Designing an antibody against a DapH/DapD/GlmU-related protein

The target is a bacterial DapH/DapD/GlmU-related protein: SLMGGCYAHPIVIEDNVWVGAGVHIMGGVTVGRNSVIGAGSVVTKSIPENVIAAGVPCKVIREITDEDKTGFLP

The starting antibody Fv, with its heavy and light chains each numbered sequentially, is: VH: EVQLVQSGAEVKKPGESLKISCQSSGYSFTNSLIGWVRQMPGKGLEWMGIIFPLKNVIRYSPSFQGQVTISADKSISTAYLQWSSLKASDTAMYYCVREDYGSTPDDFDYWGQGTLVTVSS VL: AIQLTQSPSSLSASVGDRVTITCRASQGTYDHVAWYQQKPGKAPKLLIYDADKLESGVPSRFSGSGSGTDFTLTISSLQPEDFATYYCQQWSVNGYTFGGGTKVEIK

All structures and outcomes here are computed predictions, and none comes from a measurement.

Design 1. Problem: Does light Tyr30Ser give the target a stronger partner than the starting design? Solution: No, the prediction is an equivalent one, so the tyrosine stays. In CDR-L1, its ring rests against target Val60, Arg62 and Glu63. The serine cannot be placed reliably, but the tie suggests that these ring contacts are dispensable.

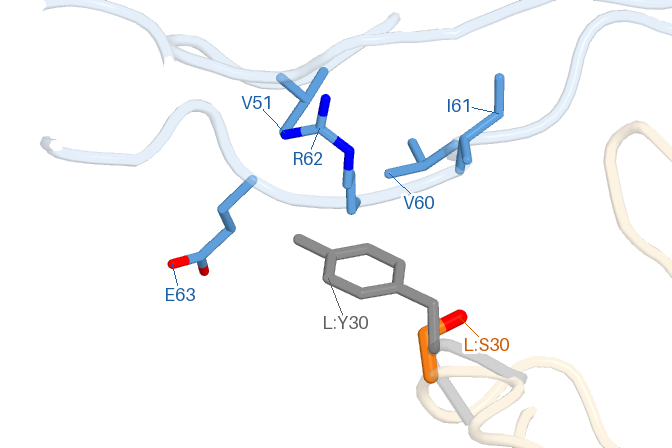
Light Tyr30Ser is overlaid on the earlier pose near target Val60, Arg62 and Glu63, with the old side chain gray, the new one orange and target residues blue. These views use one predicted model apiece and draw its polar contacts as dashes; the description keeps to bonds found in a majority of the models.

Design 2. Problem: If heavy Tyr101Ala were built, would it beat the starting design at binding? Solution: Most likely yes, by prediction, and it becomes the best design so far. Alanine in CDR-H3 touches target Met26 and Thr44, as tyrosine does. Heavy Thr104 gains a backbone hydrogen bond to target Lys45 and light His32 meets target Lys59, while light Val93 leaves target Ala54. The benefit may be indirect, since the mutated residue's own contacts do not explain it.

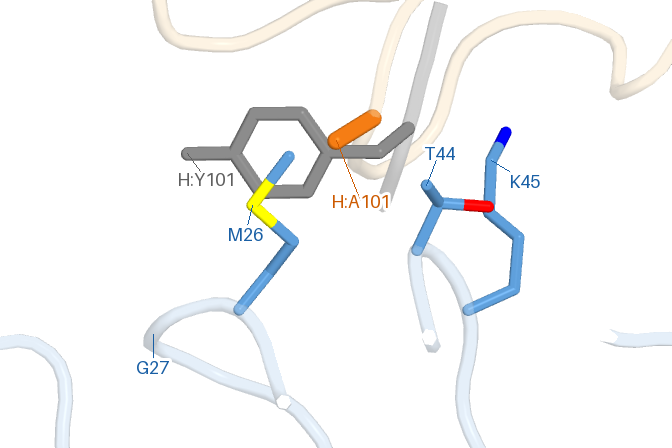
Heavy Tyr101Ala is shown with target Met26 and Thr44.

Design 3. Problem: In the model, does heavy Asp106Gly tighten or loosen the complex? Solution: It loosens the modelled complex and is dropped. The CDR-H3 aspartate lies against target Lys45 and forms a salt bridge with target Lys59. Glycine's placement is uncertain, but removing a negative charge beside two lysines is a plausible cost.

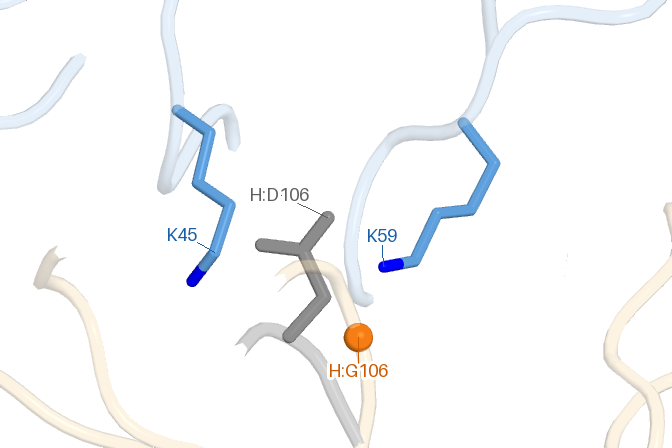
Heavy Asp106Gly is shown with target Lys45 and Lys59.

Design 4. Problem: Do heavy Gly102Gln and light His32Tyr make a stronger partner than the best design so far? Solution: Yes, a stronger one is predicted, and both are kept. Light Tyr32 retains histidine's contact with target Lys59 and also reaches target Val60, hydrogen bonding to its backbone. Heavy Gln102 loses glycine's backbone bond to target Lys45 and only grazes the surface. Among other shifts, heavy Arg59 and light Trp91 gain hydrogen bonds to the target backbone at Gly40 and Pro57, respectively. Tyrosine's longer reach may help, but neither mutation is tested alone.

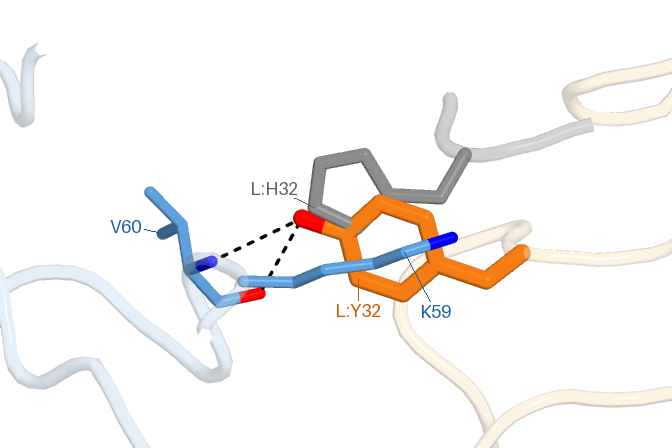
Light His32Tyr is shown with target Lys59 and Val60.

Design 5. Problem: Would a variant with heavy Glu99Thr and Ala101Tyr outbind the best design so far? Solution: Probably not; they are predicted to be even, and neither mutation is kept. In CDR-H3, heavy Thr99 gives up glutamate's contact with target Pro57, which light Trp91 picks up. Heavy Tyr101 touches the same target residues as alanine. The contacts leave unclear why restoring tyrosine carries no net cost here.

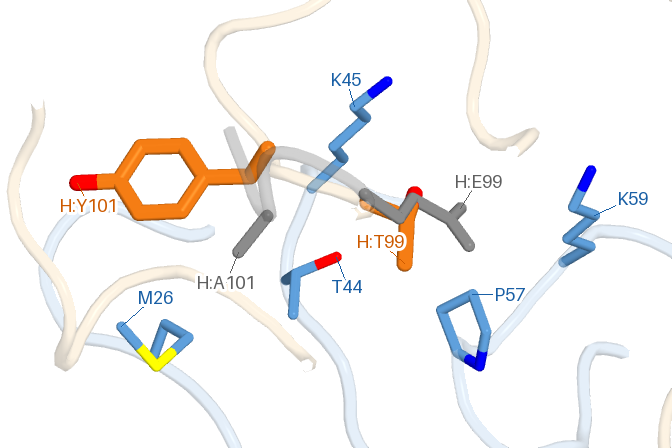
Heavy Glu99Thr and Ala101Tyr are shown with target Met26, Thr44, Pro57 and Lys59.

Design 6. Problem: Does light Thr29Trp tighten or loosen the modelled complex? Solution: It loosens it, so threonine stays. This CDR-L1 threonine has no lasting target contact, whereas tryptophan reaches target Ile61. However, light Tyr30 loses that same residue, and light Tyr32 and heavy Arg59 lose their hydrogen bonds to the target backbone. The bulky ring seems to disturb more than it adds.

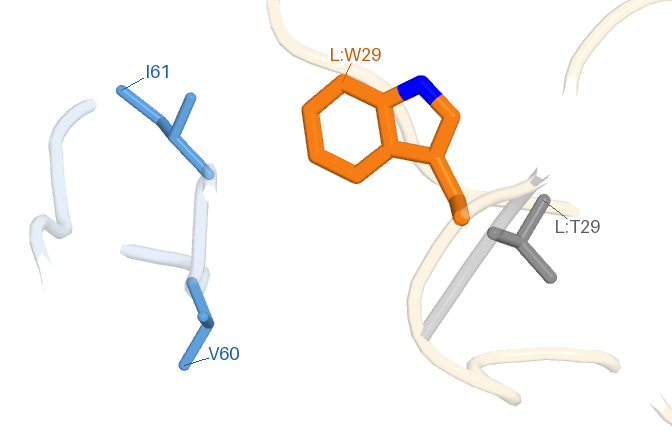
Light Thr29Trp is shown near target Val60 and Ile61, with the old binder overlaid on the new pose.

Design 7. Problem: Could heavy Arg59Gln give the target a stronger partner? Solution: No, the computed result is equivalent, and arginine stays. In CDR-H2, arginine bonds to the backbone of target Gly40 and leans on target Val56, while glutamine merely brushes Val56. A new backbone bond from heavy Asp106 to target Lys59, among other shifts, may compensate.

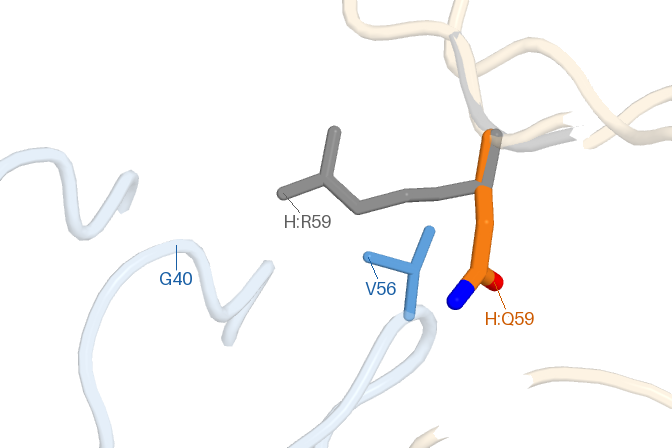
Heavy Arg59Gln is shown with target Gly40 and Val56.

Design 8. Problem: Built together, would heavy Asn31Lys and light Tyr30Lys beat the best design so far? Solution: Most likely yes, the model predicts, and both carry forward. Heavy Lys31 in CDR-H1 keeps the contact with target Met26, and light Lys30 keeps those with target Val60 and Ile61. Heavy Leu33 slips away from target Pro57. Lysine's long hydrocarbon stem can lie against nonpolar groups, but the contacts neither explain the gain nor assign it to either mutation.

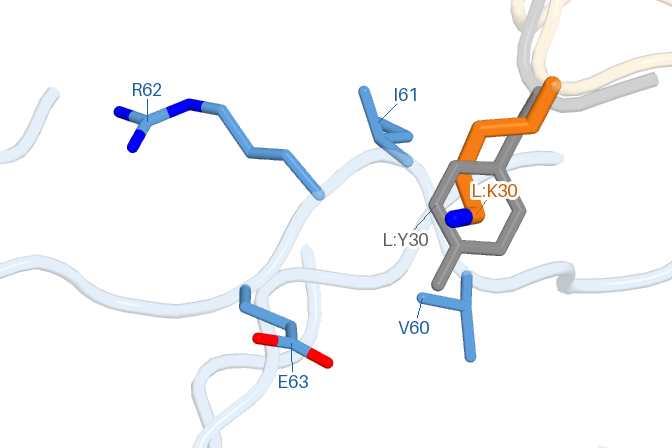
Light Tyr30Lys is shown with target Val60, Ile61, Arg62 and Glu63.

Design 9. Problem: In the model, does heavy Leu33Phe tighten or loosen the complex? Solution: It tightens the modelled complex and is kept. Leucine in CDR-H1 only skims target Thr44, Val56 and Pro57, whereas phenylalanine settles against these and target Val42. The larger ring probably fills this mostly nonpolar patch better. Nearby, heavy Phe52 gains target Thr44, and heavy Lys55 takes over target Met26 from heavy Lys31 and Ala101.

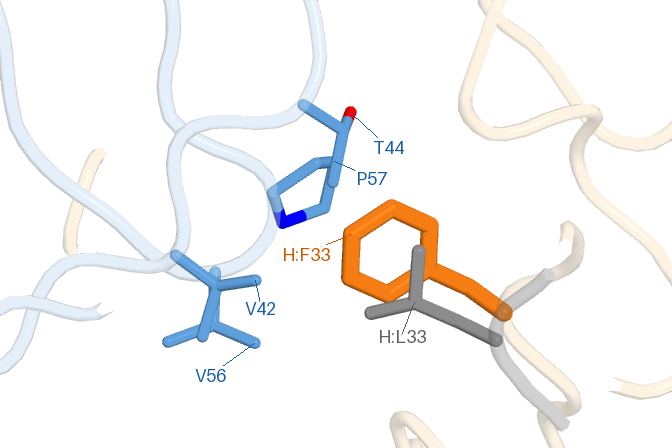
Heavy Leu33Phe is shown with target Val42, Thr44, Val56 and Pro57.

Design 10. Problem: Does heavy Gln102Ser make a stronger partner than the best design so far? Solution: No, an equivalent one is predicted, so glutamine remains. Glutamine grazes target Gly27, Thr44 and Lys45, and serine grazes only Lys45. Neither side chain appears to contribute much.

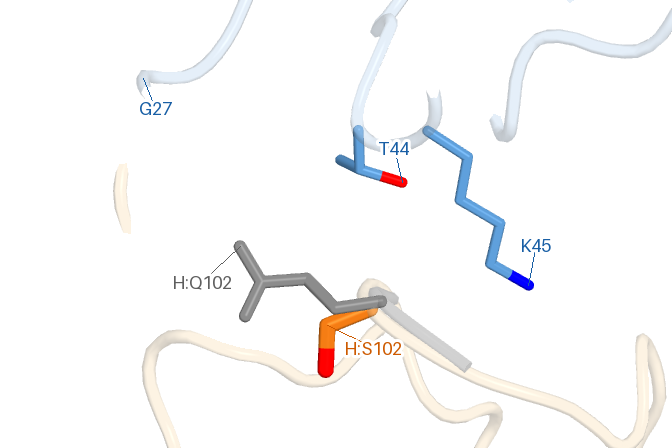
Heavy Gln102Ser is shown with target Gly27, Thr44 and Lys45.

Design 11. Problem: Would a variant with heavy Phe52Ile and light Lys30Gln bind better? Solution: Probably not; it is predicted to fall short and is dropped. In CDR-H2, phenylalanine spans target Met26, Val42 and Thr44, but isoleucine reaches only Val42. Light Gln30 holds target Ile61 and loses target Val60. Reduced packing at either site could be responsible.

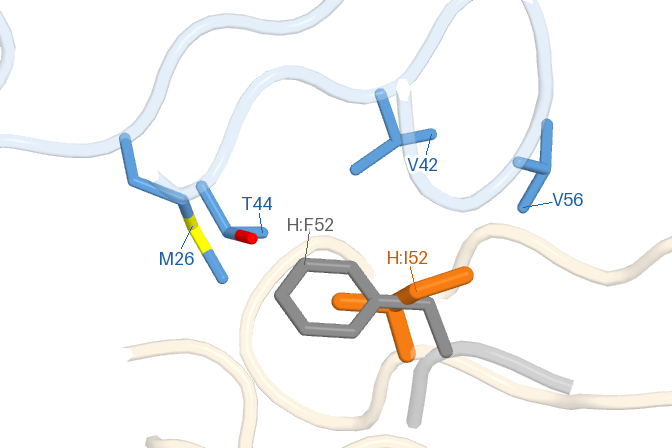
Heavy Phe52Ile is shown with target Met26, Val42 and Thr44.

Design 12. Problem: Do heavy Lys55Ile and light Lys30Tyr tighten or loosen the modelled complex? Solution: They loosen it, and both lysines stay. Heavy Ile55 in CDR-H2 keeps target His24 but trades target Met26 for Val42, while light Tyr30 touches the same residues as lysine. Heavy Val57 loses target His24, and light Trp91 loses target Ile61. Lost packing or lost positive charge may matter, but the two mutations cannot be separated.

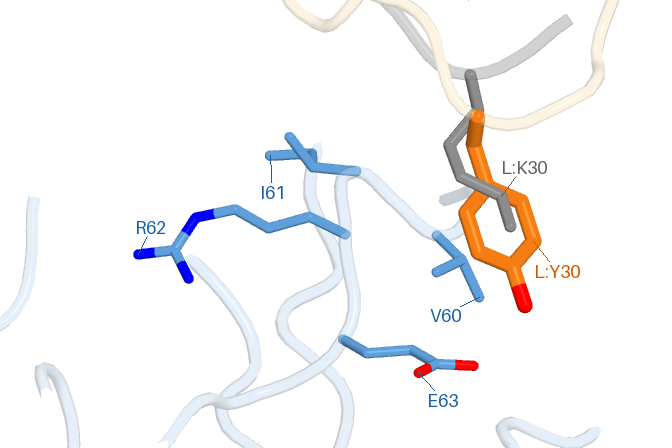
Light Lys30Tyr is shown with target Val60 and Ile61.

Design 13. Problem: Does heavy Phe52Tyr offer the target a stronger partner? Solution: No, an equivalent one in the model, so phenylalanine stays. Both rings cover target Met26, Val42 and Thr44, suggesting that the ring does the work and the hydroxyl adds little.

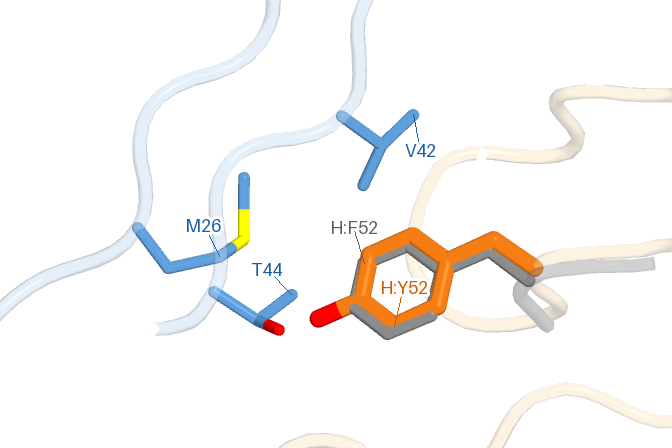
Heavy Phe52Tyr is shown with target Met26, Val42 and Thr44.

Design 14. Problem: If heavy Ser103His were built, would it beat the best design so far? Solution: Probably not; they are expected to be even, and serine stays. The CDR-H3 serine makes a backbone hydrogen bond to target Lys45, which histidine hardly touches. That bond appears not to be essential.

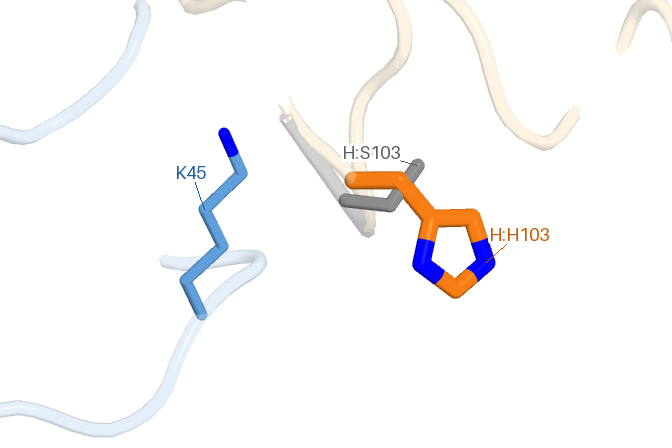
Heavy Ser103His is shown with target Lys45.

Design 15. Problem: Is the computed complex tighter or looser with heavy Phe52Ile and Ala101Leu? Solution: It is looser, and both are dropped. Heavy Leu101 preserves alanine's packing and backbone bond with target Thr44. Heavy Ile52 again loses target Met26 and Thr44, and heavy Phe33 loses target Val42. The missing ring is the likelier cause, although that mutation is never tested alone.

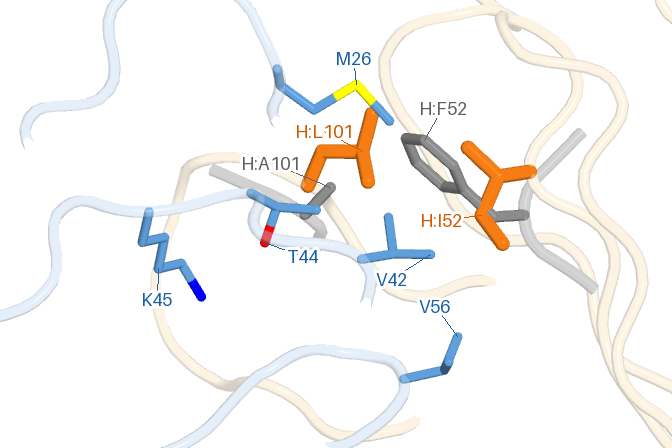
Heavy Phe52Ile and Ala101Leu are shown with target Met26, Val42 and Thr44.

Design 16. Problem: Do light Tyr32Met and Tyr96Phe give the target a stronger partner? Solution: No, a weaker one is predicted, so both tyrosines remain. Light Phe96 in CDR-L3 still rests on target Pro57. Light Met32 keeps target Lys59 but loses both the packing and the backbone hydrogen bond at target Val60. Methionine has no hydroxyl to donate that bond, which may explain the result, though the other mutation could contribute.

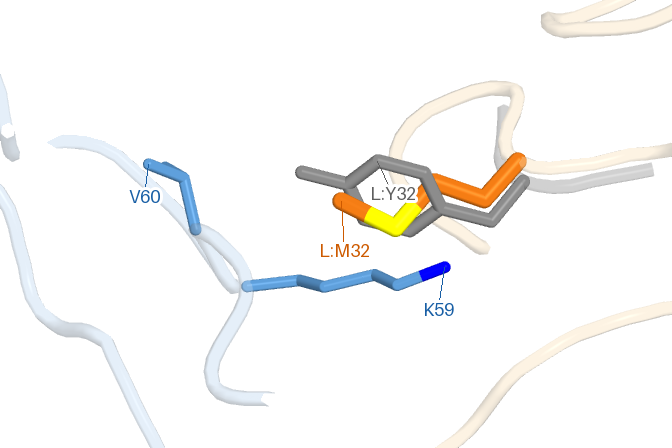
Light Tyr32Met is shown with target Lys59 and Val60.

Design 17. Problem: Would heavy Ala101Ser outbind the best design so far? Solution: Probably not; the prediction is a tie, and alanine stays. Both small residues sit against target Thr44 and make a backbone hydrogen bond with it, so the hydroxyl seems to add nothing.

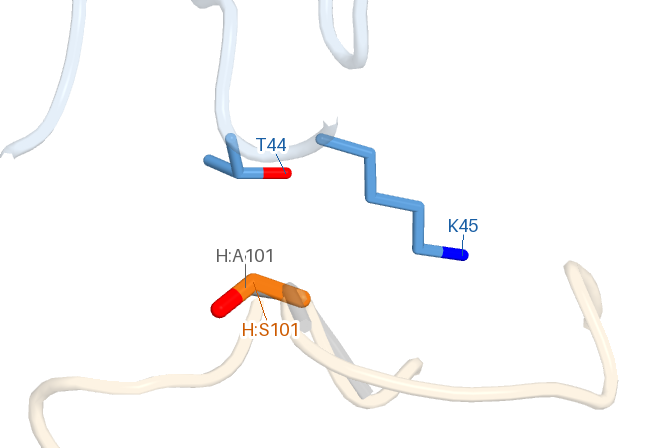
Heavy Ala101Ser is shown with target Thr44 and Lys45.

The best design overall comes from design 9 and carries heavy Asn31Lys, Leu33Phe, Tyr101Ala and Gly102Gln with light Tyr30Lys and His32Tyr. It is predicted to bind far better than the start, with a confidently modelled interface: VH: EVQLVQSGAEVKKPGESLKISCQSSGYSFTKSFIGWVRQMPGKGLEWMGIIFPLKNVIRYSPSFQGQVTISADKSISTAYLQWSSLKASDTAMYYCVREDAQSTPDDFDYWGQGTLVTVSS VL: AIQLTQSPSSLSASVGDRVTITCRASQGTKDYVAWYQQKPGKAPKLLIYDADKLESGVPSRFSGSGSGTDFTLTISSLQPEDFATYYCQQWSVNGYTFGGGTKVEIK

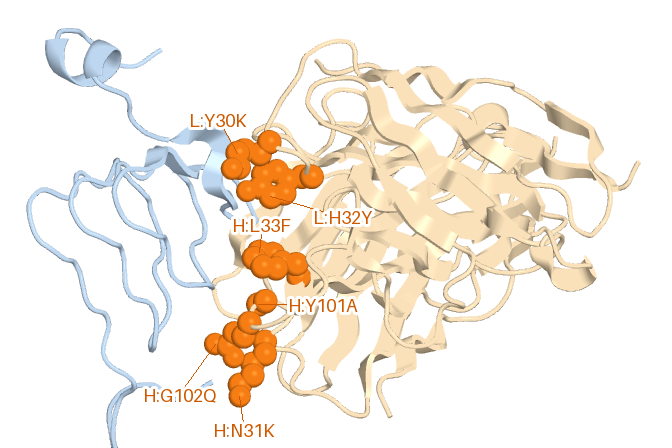
The whole final complex shows the target in pale blue, the binder in pale orange and the side chains that differ from the start as orange spheres.

Against this target, the predictions favor aromatic rings over the patch formed by its Met26, Val42, Thr44, Val56 and Pro57: phenylalanine at heavy 33, and phenylalanine or tyrosine at heavy 52. They also favor aspartate at heavy 106, beside target Lys45 and Lys59. Paired mutations point, less certainly, to tyrosine at light 32 for bonding to the backbone of target Val60, and to lysines at heavy 31, heavy 55 and light 30. Alanine or serine suits heavy 101, while heavy 59, 102 and 103 each tolerate another polar residue. The predictions argue against tryptophan at light 29, glycine at heavy 106, and combinations that remove the ring at heavy 52 or light 32.